# Shaping a nanobody against the chaperone NapD

The nanobody in this run covers a face of β-strands on NapD, a chaperone from Gammaproteobacteria, along with the loop at its C-terminal end. The strands mix aliphatic, aromatic and charged side chains, while the loop offers a proline and a phenylalanine.

Target sequence: MAICSLIVQANPQCLDTVKESLGAMKGVEVHAHNEQGKMVVSIDHPSRTYCSQAMSDMTQIQGVMSTSLVYEYQEDLEPGFASK

Starting nanobody: EVQLVESGGGLVQPGGSLRLSCAASGFPLFIPGAAWFRQAPGKEREFVAESILGHYYRYGASVVGRFTMSRDDSKNTVYLQMNSLRAEDTAVYYCAALIFYDDGGVHEYWGQGTLVTVSS

The predicted pose of the binder on its target:
């Protein structure tokens, strides 16, 4: 199991369409956004490599400007907070 | 100013229970992750528990089966229920969280700590 939390920066005028596109991706959930187009998004998938592939695919969505990783958890690695 | 405030610490006998609370100030939009750590005098900080997206919980080997973490997102508060307490659980307990505020993105915050003493 791999779980990634990230910030997706979207064009604020495209928020609805970006949310729909993200929600259609397997294992992807949009949790919150602000009016400036920052969105907290998670990727939850059995494949450890899926998170990086999904983040890359997100940059192809019309209206997505950038993605940045907030934290990452993988079943066979130390937890994000535990490494602190 | 943003603060995480721990409470619920105190003196308790071995075998007893305590519930710690950690409240985030202000108006968080979302809390992607939160954790509890502890530090006993003269020792390194130890991981206790972690909440991942409010759906997944993990525990340190020394507390698994005895401690339970939970969240109440409507109150922006995380909890640590500590049961079957032992002298070895004596420590200052710290709350940490990643918090998304409307005006700032996601940042990491730490509380000031709450003391738990387990003694006869």
């Amino acid at each position: 199991m791999a779980i990634c939390s990230l910030i997706v920066q979207a064009n604020p005028q495209c928020l609805d369409t970006v949310k729909e596109s993200l929600g259609a991706m397997k294992g992807v959930e949009v949790h919150a956004h602000n009016e400036q187009g920052k969105m907290v998004v998670s990727i939850d998938h059995p494949s450890r490599t899926y998170c990086s592939q999904a983040m890359s695919d997100m940059t192809q969505i019309q209206g997505v400007m950038s993605t940045s990783l907030v934290y990452e958890y993988q079943e066979d690695l130390e937890p994000g907070f535990a490494s602190k | 100013e943003v603060q995480l405030v721990e409470s619920g610490g105190g003196l308790v006998q071995p075998g007893g229970s305590l519930r710690l609370s950690c409240a985030a100030s202000g108006f968080p939009l979302f809390i992607p992750g939160a954790a509890w750590f502890r530090q006993a005098p003269g020792k390194e900080r130890e991981f206790v528990a972690e909440s991942i997206l409010g759906h997944y919980y993990r525990y340190g080997a020394s507390v698994v089966g005895r401690f339970t973490m939970s969240r109440d997102d409507s109150k922006n508060t995380v909890y640590l229920q500590m049961n079957s307490l032992r002298a070895e659980d004596t420590a200052v307990y710290y709350c940490a969280a990643l918090i998304f505020y409307d005006d700032g993105g996601v940042h990491e915050y730490w509380g000031q700590g709450t003391l738990v003493t387990v003694s006869s």

Residues are numbered sequentially along each chain, not by an antibody scheme. All structures and binding outcomes here are computed, not measured. Each trial makes replacements in the nanobody's CDR loops and is compared with the parent, the best design so far.

## Trial 1: CDR1 and CDR3

With p.Leu29Asn and p.Glu108Val, predicted affinity is far lower. In the parent, Leu29 rests against NapD's Asn34, while Glu108 has no lasting partner. The variant cannot be placed reliably on the target, so its contacts offer no explanation.

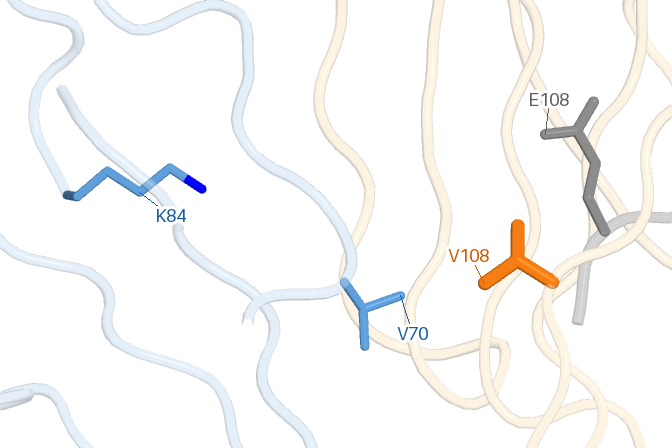
p.Glu108Val with NapD's Val70 and Lys84; in close-ups the old side chain is gray, the new one orange and target residues blue. Throughout, dashed lines are the polar contacts of just the one model drawn; the discussion ignores those that don't recur across predictions.

## Trial 2: CDR1 and CDR2

The pair p.Gly33Thr and p.Tyr56Lys is predicted to strengthen binding. Gly33 only grazes NapD's Phe81, whereas threonine reaches both that ring and Tyr71, plausibly filling spare room. Lys56 gives up the tyrosine's contacts with target Met1 and Asp44, keeps Ile3 and adds Tyr73. The binder's Glu108 also gains a hydrogen bond to the backbone of NapD's Ala82. Both replacements carry forward.

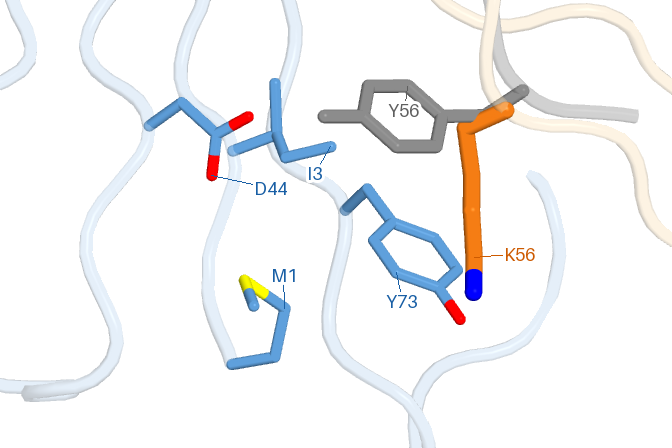
p.Tyr56Lys with NapD's Met1, Ile3, Asp44 and Tyr73.

## Trial 3: CDR1 and CDR2

After p.Thr33Arg and p.Leu53Ile, the modelled interaction gets weaker. Arg33 keeps NapD's Phe81 but loses Tyr71, and the binder's Glu50 loses its hydrogen bond to that tyrosine. Ile53 trades target Ile3 for Ser5 and adds a backbone hydrogen bond to Tyr71. Either replacement could be responsible, and the parent stays.

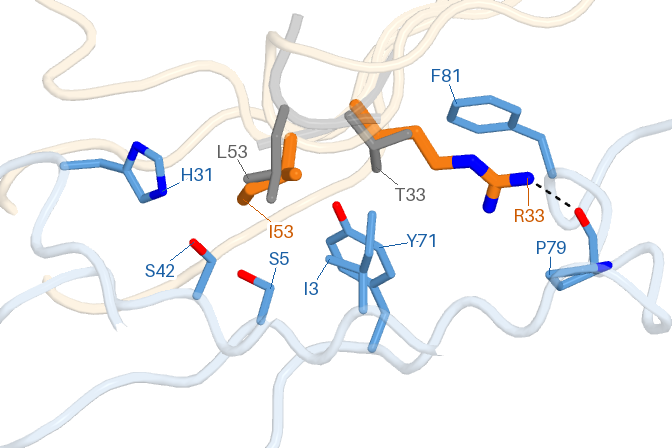
p.Leu53Ile and p.Thr33Arg with NapD's Ile3, Ser5, His31, Ser42, Tyr71 and Phe81.

## Trial 4: CDR2 and CDR3

Combining p.Glu50Leu with p.Phe100Ser is computed to be highly unfavorable. Phe100 spreads across NapD's Ala32, His33, Asn34, Lys38 and Val40; serine offers only a hydrogen bond to Lys38. Leu50 touches target Tyr73 and Pro79 but cannot hydrogen-bond to Tyr71 as the glutamate does. New polar contacts from CDR3 apparently fail to compensate.

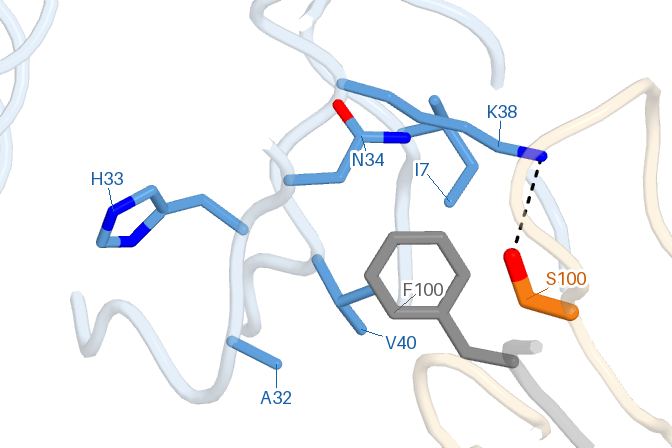
p.Phe100Ser with NapD's Ile7, Ala32, His33, Asn34, Lys38 and Val40.

## Trial 5: CDR3

Predicted affinity decreases sharply with p.Phe100Leu and p.Gly105Asp. Leucine leaves the phenylalanine's whole patch and touches only NapD's Ile7, suggesting that hydrophobicity cannot substitute for a broad, flat ring. Asp105 finds no regular partner, although the glycine it replaces brushes the positively charged target Lys38.

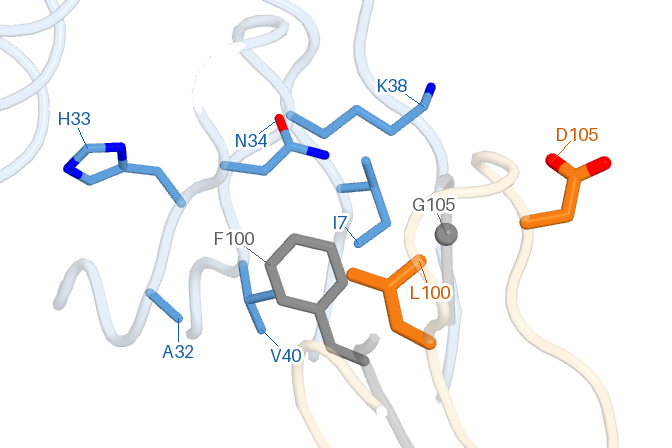
p.Phe100Leu and p.Gly105Asp with NapD's Ile7, Ala32, His33, Asn34, Lys38 and Val40.

## Trial 6: CDR1

Introducing p.Phe30Asn and p.Ala35Tyr is predicted to weaken binding greatly. In the parent, Phe30 covers NapD's His31 and Val40, and Ala35 sits against its Phe81. The variant's binding position is uncertain, so lost nonpolar cover at 30 and crowding at 35 are only guesses.

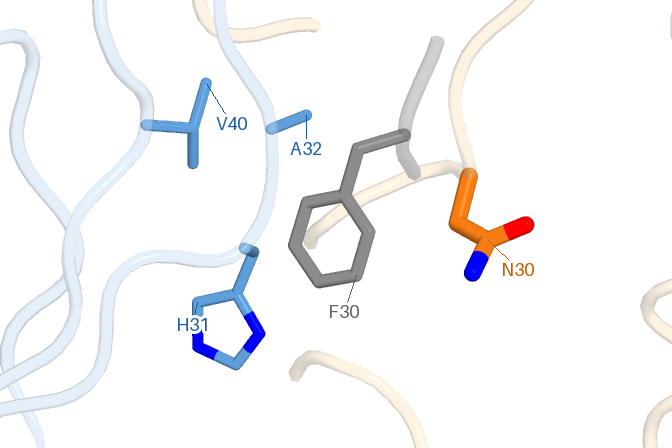
p.Phe30Asn with NapD's His31, Ala32 and Val40, the variant laid onto the parent's pose.

## Trial 7: CDR2

With p.Leu53Ile and p.Gly54Pro, predicted affinity increases substantially. Ile53 keeps NapD's Ile3 and Ser42 and adds Asp44, while Pro54 takes over the contact with His31, which the glycine does not reach. The binder's Phe30, Pro32 and Phe37 gain target Ala32, Val40 and Pro79, respectively.

Proline may stiffen the loop in a useful shape. Since Ile53 also appears in the unfavorable trial 3, its effect may depend on its surroundings. This pair joins the parent.

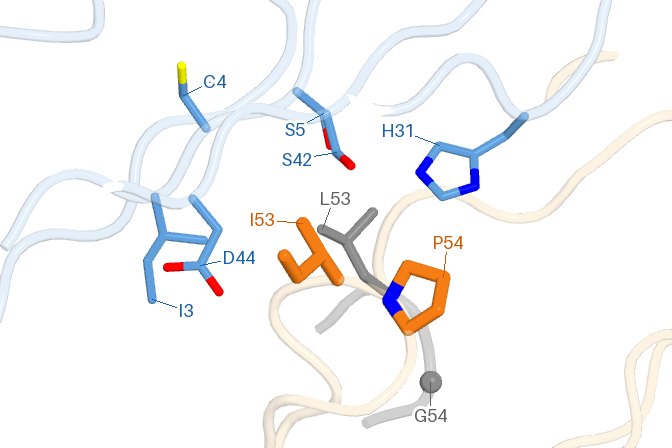
p.Leu53Ile and p.Gly54Pro with NapD's Ile3, Ser5, His31, Ser42 and Asp44.

## Trial 8: CDR1 and CDR3

The modelled interaction gets much weaker with p.Thr33Arg and p.Asp102Tyr. Arg33 still meets NapD's Tyr71 and Phe81, and Tyr102 keeps a backbone hydrogen bond to Asn34 while adding contacts with Glu35. However, the binder's Phe30, Glu50 and Phe100 lose packing against target Val40, Tyr71 and Asn34, respectively. The larger side chains may be unsettling their neighbors.

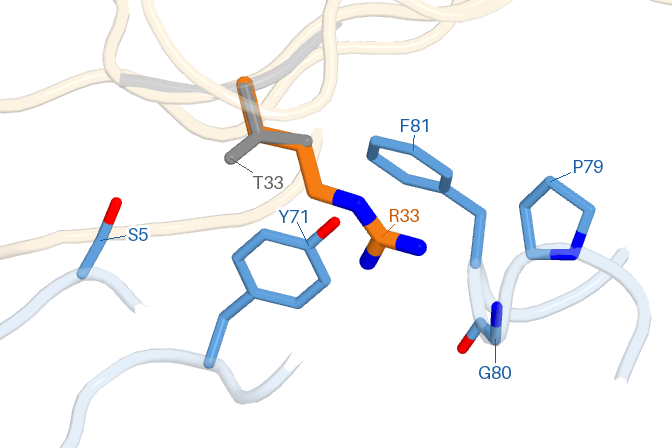
p.Thr33Arg with NapD's Ser5, Tyr71, Pro79, Gly80 and Phe81.

## Trial 9: CDR1 and CDR3

Pairing p.Thr33Arg with p.Gly105Asp lowers predicted affinity. Asp105, like the glycine, only skims NapD's Lys38. Arg33 retains the threonine's aromatic partners, but the binder's Glu50 loses both its hydrogen bond and its packing with target Tyr71. A new backbone hydrogen bond from Ile52 to that tyrosine seems not to make up for it.

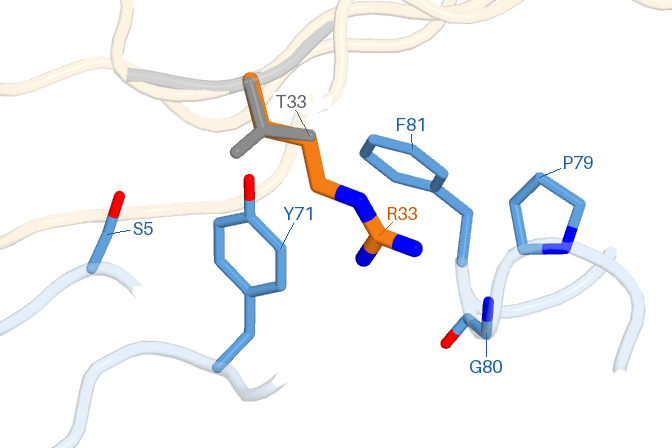
p.Thr33Arg with NapD's Ser5, Tyr71, Pro79, Gly80 and Phe81.

## Trial 10: CDR1 and CDR3

Together, p.Thr33Arg and p.Ala96Leu are computed to be unfavorable. Both positions keep their partners, with Leu96 against NapD's Phe81, but the binder's Arg45 loses a hydrogen bond to target Ser83, and Glu50 again parts from Tyr71. Every Arg33 variant so far loses some of that Glu50 contact, which suggests the long, charged side chain interferes, though it is never tested alone.

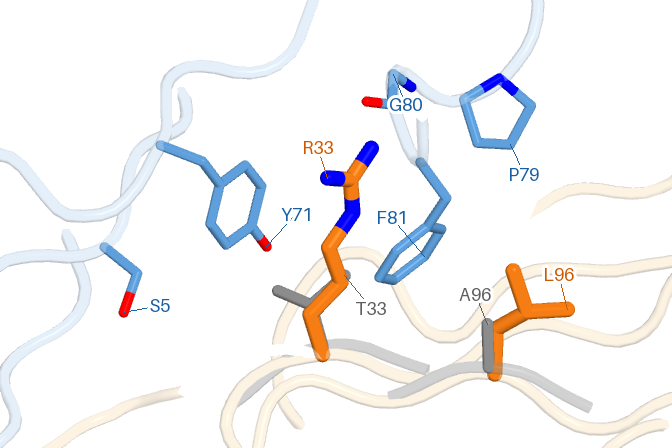
p.Thr33Arg and p.Ala96Leu with NapD's Ser5, Tyr71, Pro79, Gly80 and Phe81.

## Trial 11: CDR1 and CDR3

For p.Pro32Arg with p.Gly104Lys, predicted affinity is much lower. The parent's Pro32 lies against NapD's Val40, and Gly104 lightly touches its Asn34 and Lys38. Positive charges beside a valine and a lysine could be awkward, but no dependable complex emerges to show it.

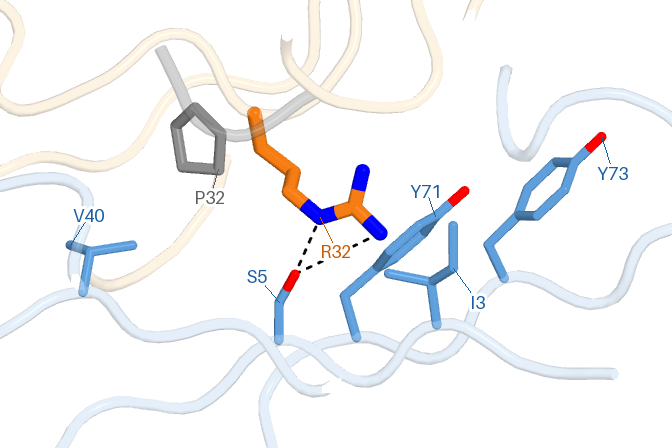
p.Pro32Arg with NapD's Ile3, Ser5, Val40, Tyr71 and Tyr73.

## Trial 12: CDR2

Making p.Ile53Met and p.Lys56Ala is predicted to weaken binding considerably. In the current parent, Lys56 forms a salt bridge with NapD's Asp44, which alanine cannot do. Met53 shifts from target Ile3 and Asp44 toward Ser5, His31 and Val40. The contacts that the binder's Phe30, Pro32 and Phe37 gain in trial 7 also vanish, hinting that CDR2 helps seat the rest of the nanobody.

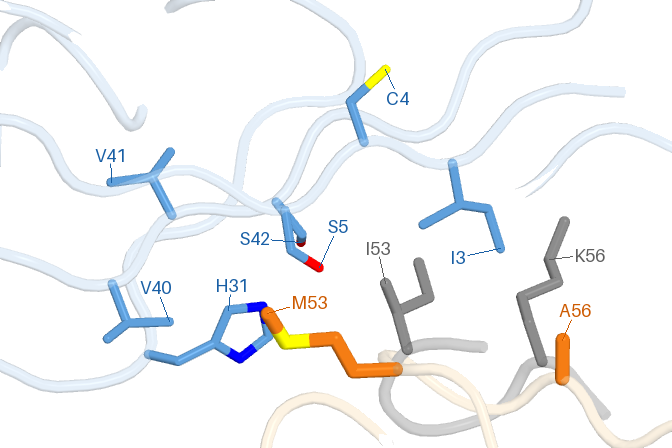
p.Ile53Met and p.Lys56Ala with NapD's Ile3, Ser5, His31, Val40 and Ser42.

## Trial 13: CDR2 and CDR3

Predicted affinity decreases steeply after p.Arg58Lys and p.Glu108Val. Lys58 keeps the positive charge and hydrogen-bonds to NapD's Tyr73 and Glu75, but gives up the arginine's hold on Pro79 and the Leu77 backbone. Val108 still touches target Phe81 but cannot hydrogen-bond to the Ala82 backbone. Both replacements plausibly loosen the grip on the C-terminal loop.

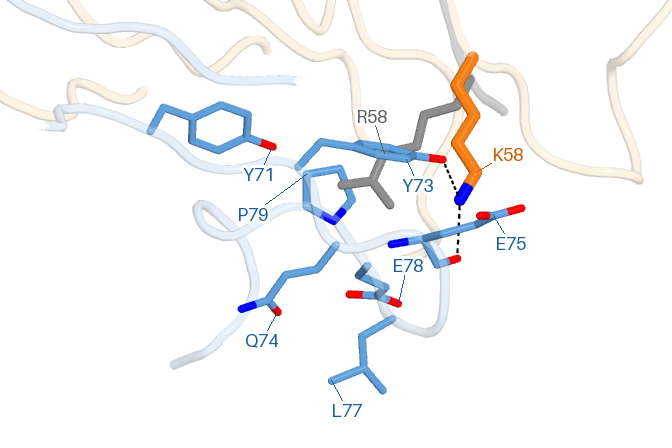
p.Arg58Lys with NapD's Tyr73, Glu75, Leu77 and Pro79.

## Trial 14: CDR1 and CDR3

With p.Leu29Tyr and p.Glu108Arg, the modelled interaction gets far weaker. Tyr29 keeps the leucine's contact with NapD's Asn34. Arg108 reverses the charge and loses target Ala82, holding only Phe81, while framework residues Phe37 and Phe47 lose target Pro79 and Glu78. The cost may again lie along the C-terminal loop.

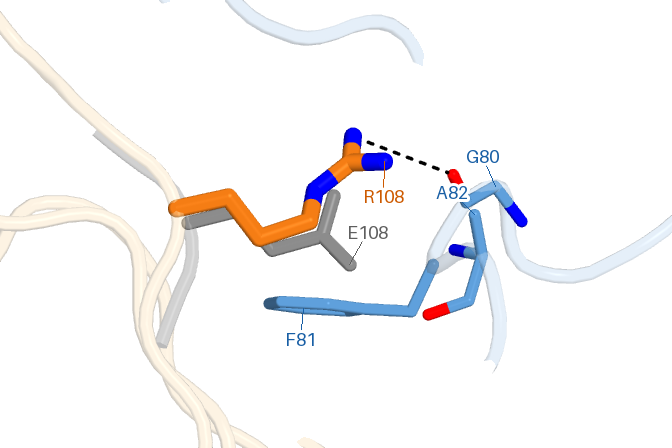
p.Glu108Arg with NapD's Gly80, Phe81 and Ala82.

## Trial 15: CDR1 and CDR2

The combination of p.Leu29Asn and p.Ile53Met is computed to be very unfavorable. It alters residues that meet NapD's Asn34 and its Ile3, Ser42 and Asp44, respectively. As with the earlier Asn29 variant, the model settles on no trustworthy arrangement, leaving the cause open.

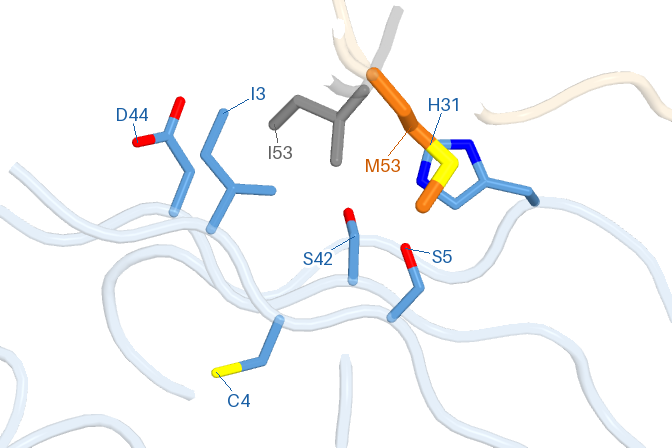
p.Ile53Met with NapD's Ile3, Ser5, His31, Ser42 and Asp44.

## Trial 16: CDR3

Predicted affinity is essentially unchanged by p.Asp102Gln and p.Glu108Gln. Gln108 preserves the glutamate's contacts, including the hydrogen bond to NapD's Ala82, so shape and hydrogen bonding seem to matter more there than negative charge. Gln102 keeps the backbone bond to target Asn34 and adds Glu35, with no net benefit. The parent is retained.

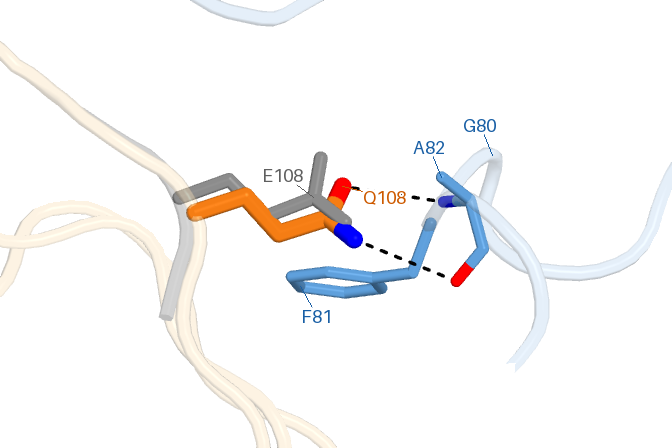
p.Glu108Gln with NapD's Gly80, Phe81 and Ala82.

## Trial 17: CDR3

Introducing p.Leu98Ile and p.Gly104Leu leaves the modelled interaction about as strong. Ile98, the same size as leucine, still meets NapD's Tyr71 and Phe81, while Leu104 does not engage the target. The binder's Leu29 takes over target Ala32 and His33 from Phe100, which gains Ile7, an apparently even exchange. Neither replacement is kept.

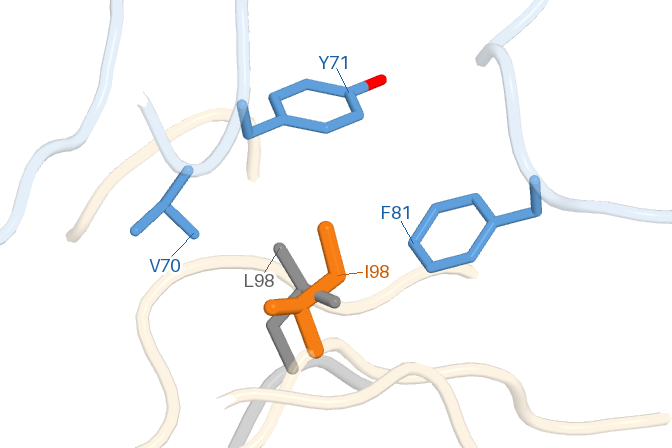
p.Leu98Ile with NapD's Val70, Tyr71 and Phe81.

## Trial 18: CDR1

With p.Pro28Ala and p.Pro32Ile, predicted affinity is higher. Position 28 stays off the target, and Ile32 meets NapD's Val40 as the proline does. The binder's Phe100 gains target Ile7, while Leu98 loses Phe81. These small shifts do not clearly explain the gain, though removing two prolines may let CDR1 settle differently. Both replacements carry forward.

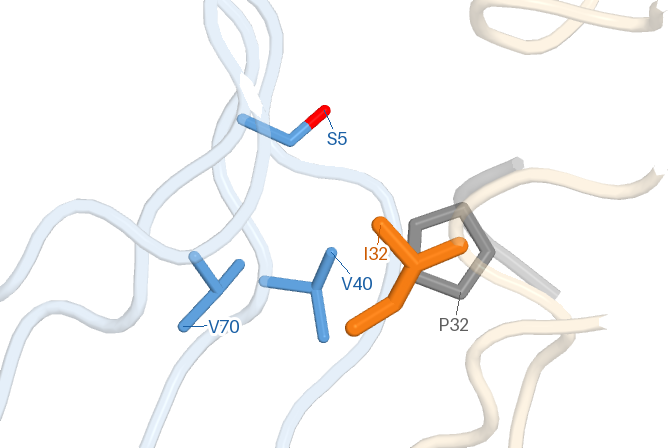
p.Pro32Ile with NapD's Ser5, Val40 and Val70.

## The resulting design

The best design overall comes from trial 18 and carries p.Pro28Ala, p.Pro32Ile, p.Gly33Thr, p.Leu53Ile, p.Gly54Pro and p.Tyr56Lys. Its interface is modelled with confidence, and its predicted affinity is far higher than that of the starting nanobody.

Final nanobody: EVQLVESGGGLVQPGGSLRLSCAASGFALFIITAAWFRQAPGKEREFVAESIIPHKYRYGASVVGRFTMSRDDSKNTVYLQMNSLRAEDTAVYYCAALIFYDDGGVHEYWGQGTLVTVSS

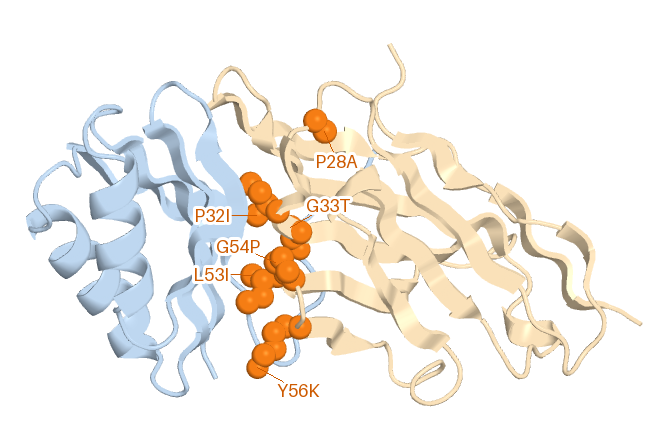
The final complex, with NapD pale blue, the nanobody pale orange and side chains that differ from the start as orange spheres.

## What NapD wants from a binder

Because the replacements come in pairs, these preferences are inferences. On the strands, the predictions favor aromatic rings at binder positions 30 and 100 and an aliphatic side chain at 32, all gathered around NapD's Val40, with leucine retained at 29. In CDR2 they favor Ile53 with Pro54, covering target Ile3, Ser42 and His31, and a positive residue at 56 facing Asp44.

Around NapD's Tyr71 and Phe81, they favor compact Thr33 and Ala35, leucine or isoleucine at 98, and Glu50 as the tyrosine's hydrogen-bond partner. The target's C-terminal loop is held by the binder's framework aromatics Phe37, Phe47 and Trp110, by Arg58, and by glutamate or glutamine at 108.

The predictions disfavor designs with arginine at 32 or 33, asparagine at 29 or 30, methionine at 53, a smaller residue at 100, or valine or arginine at 108. Above all, they favor preserving these anchors over adding contacts at their expense.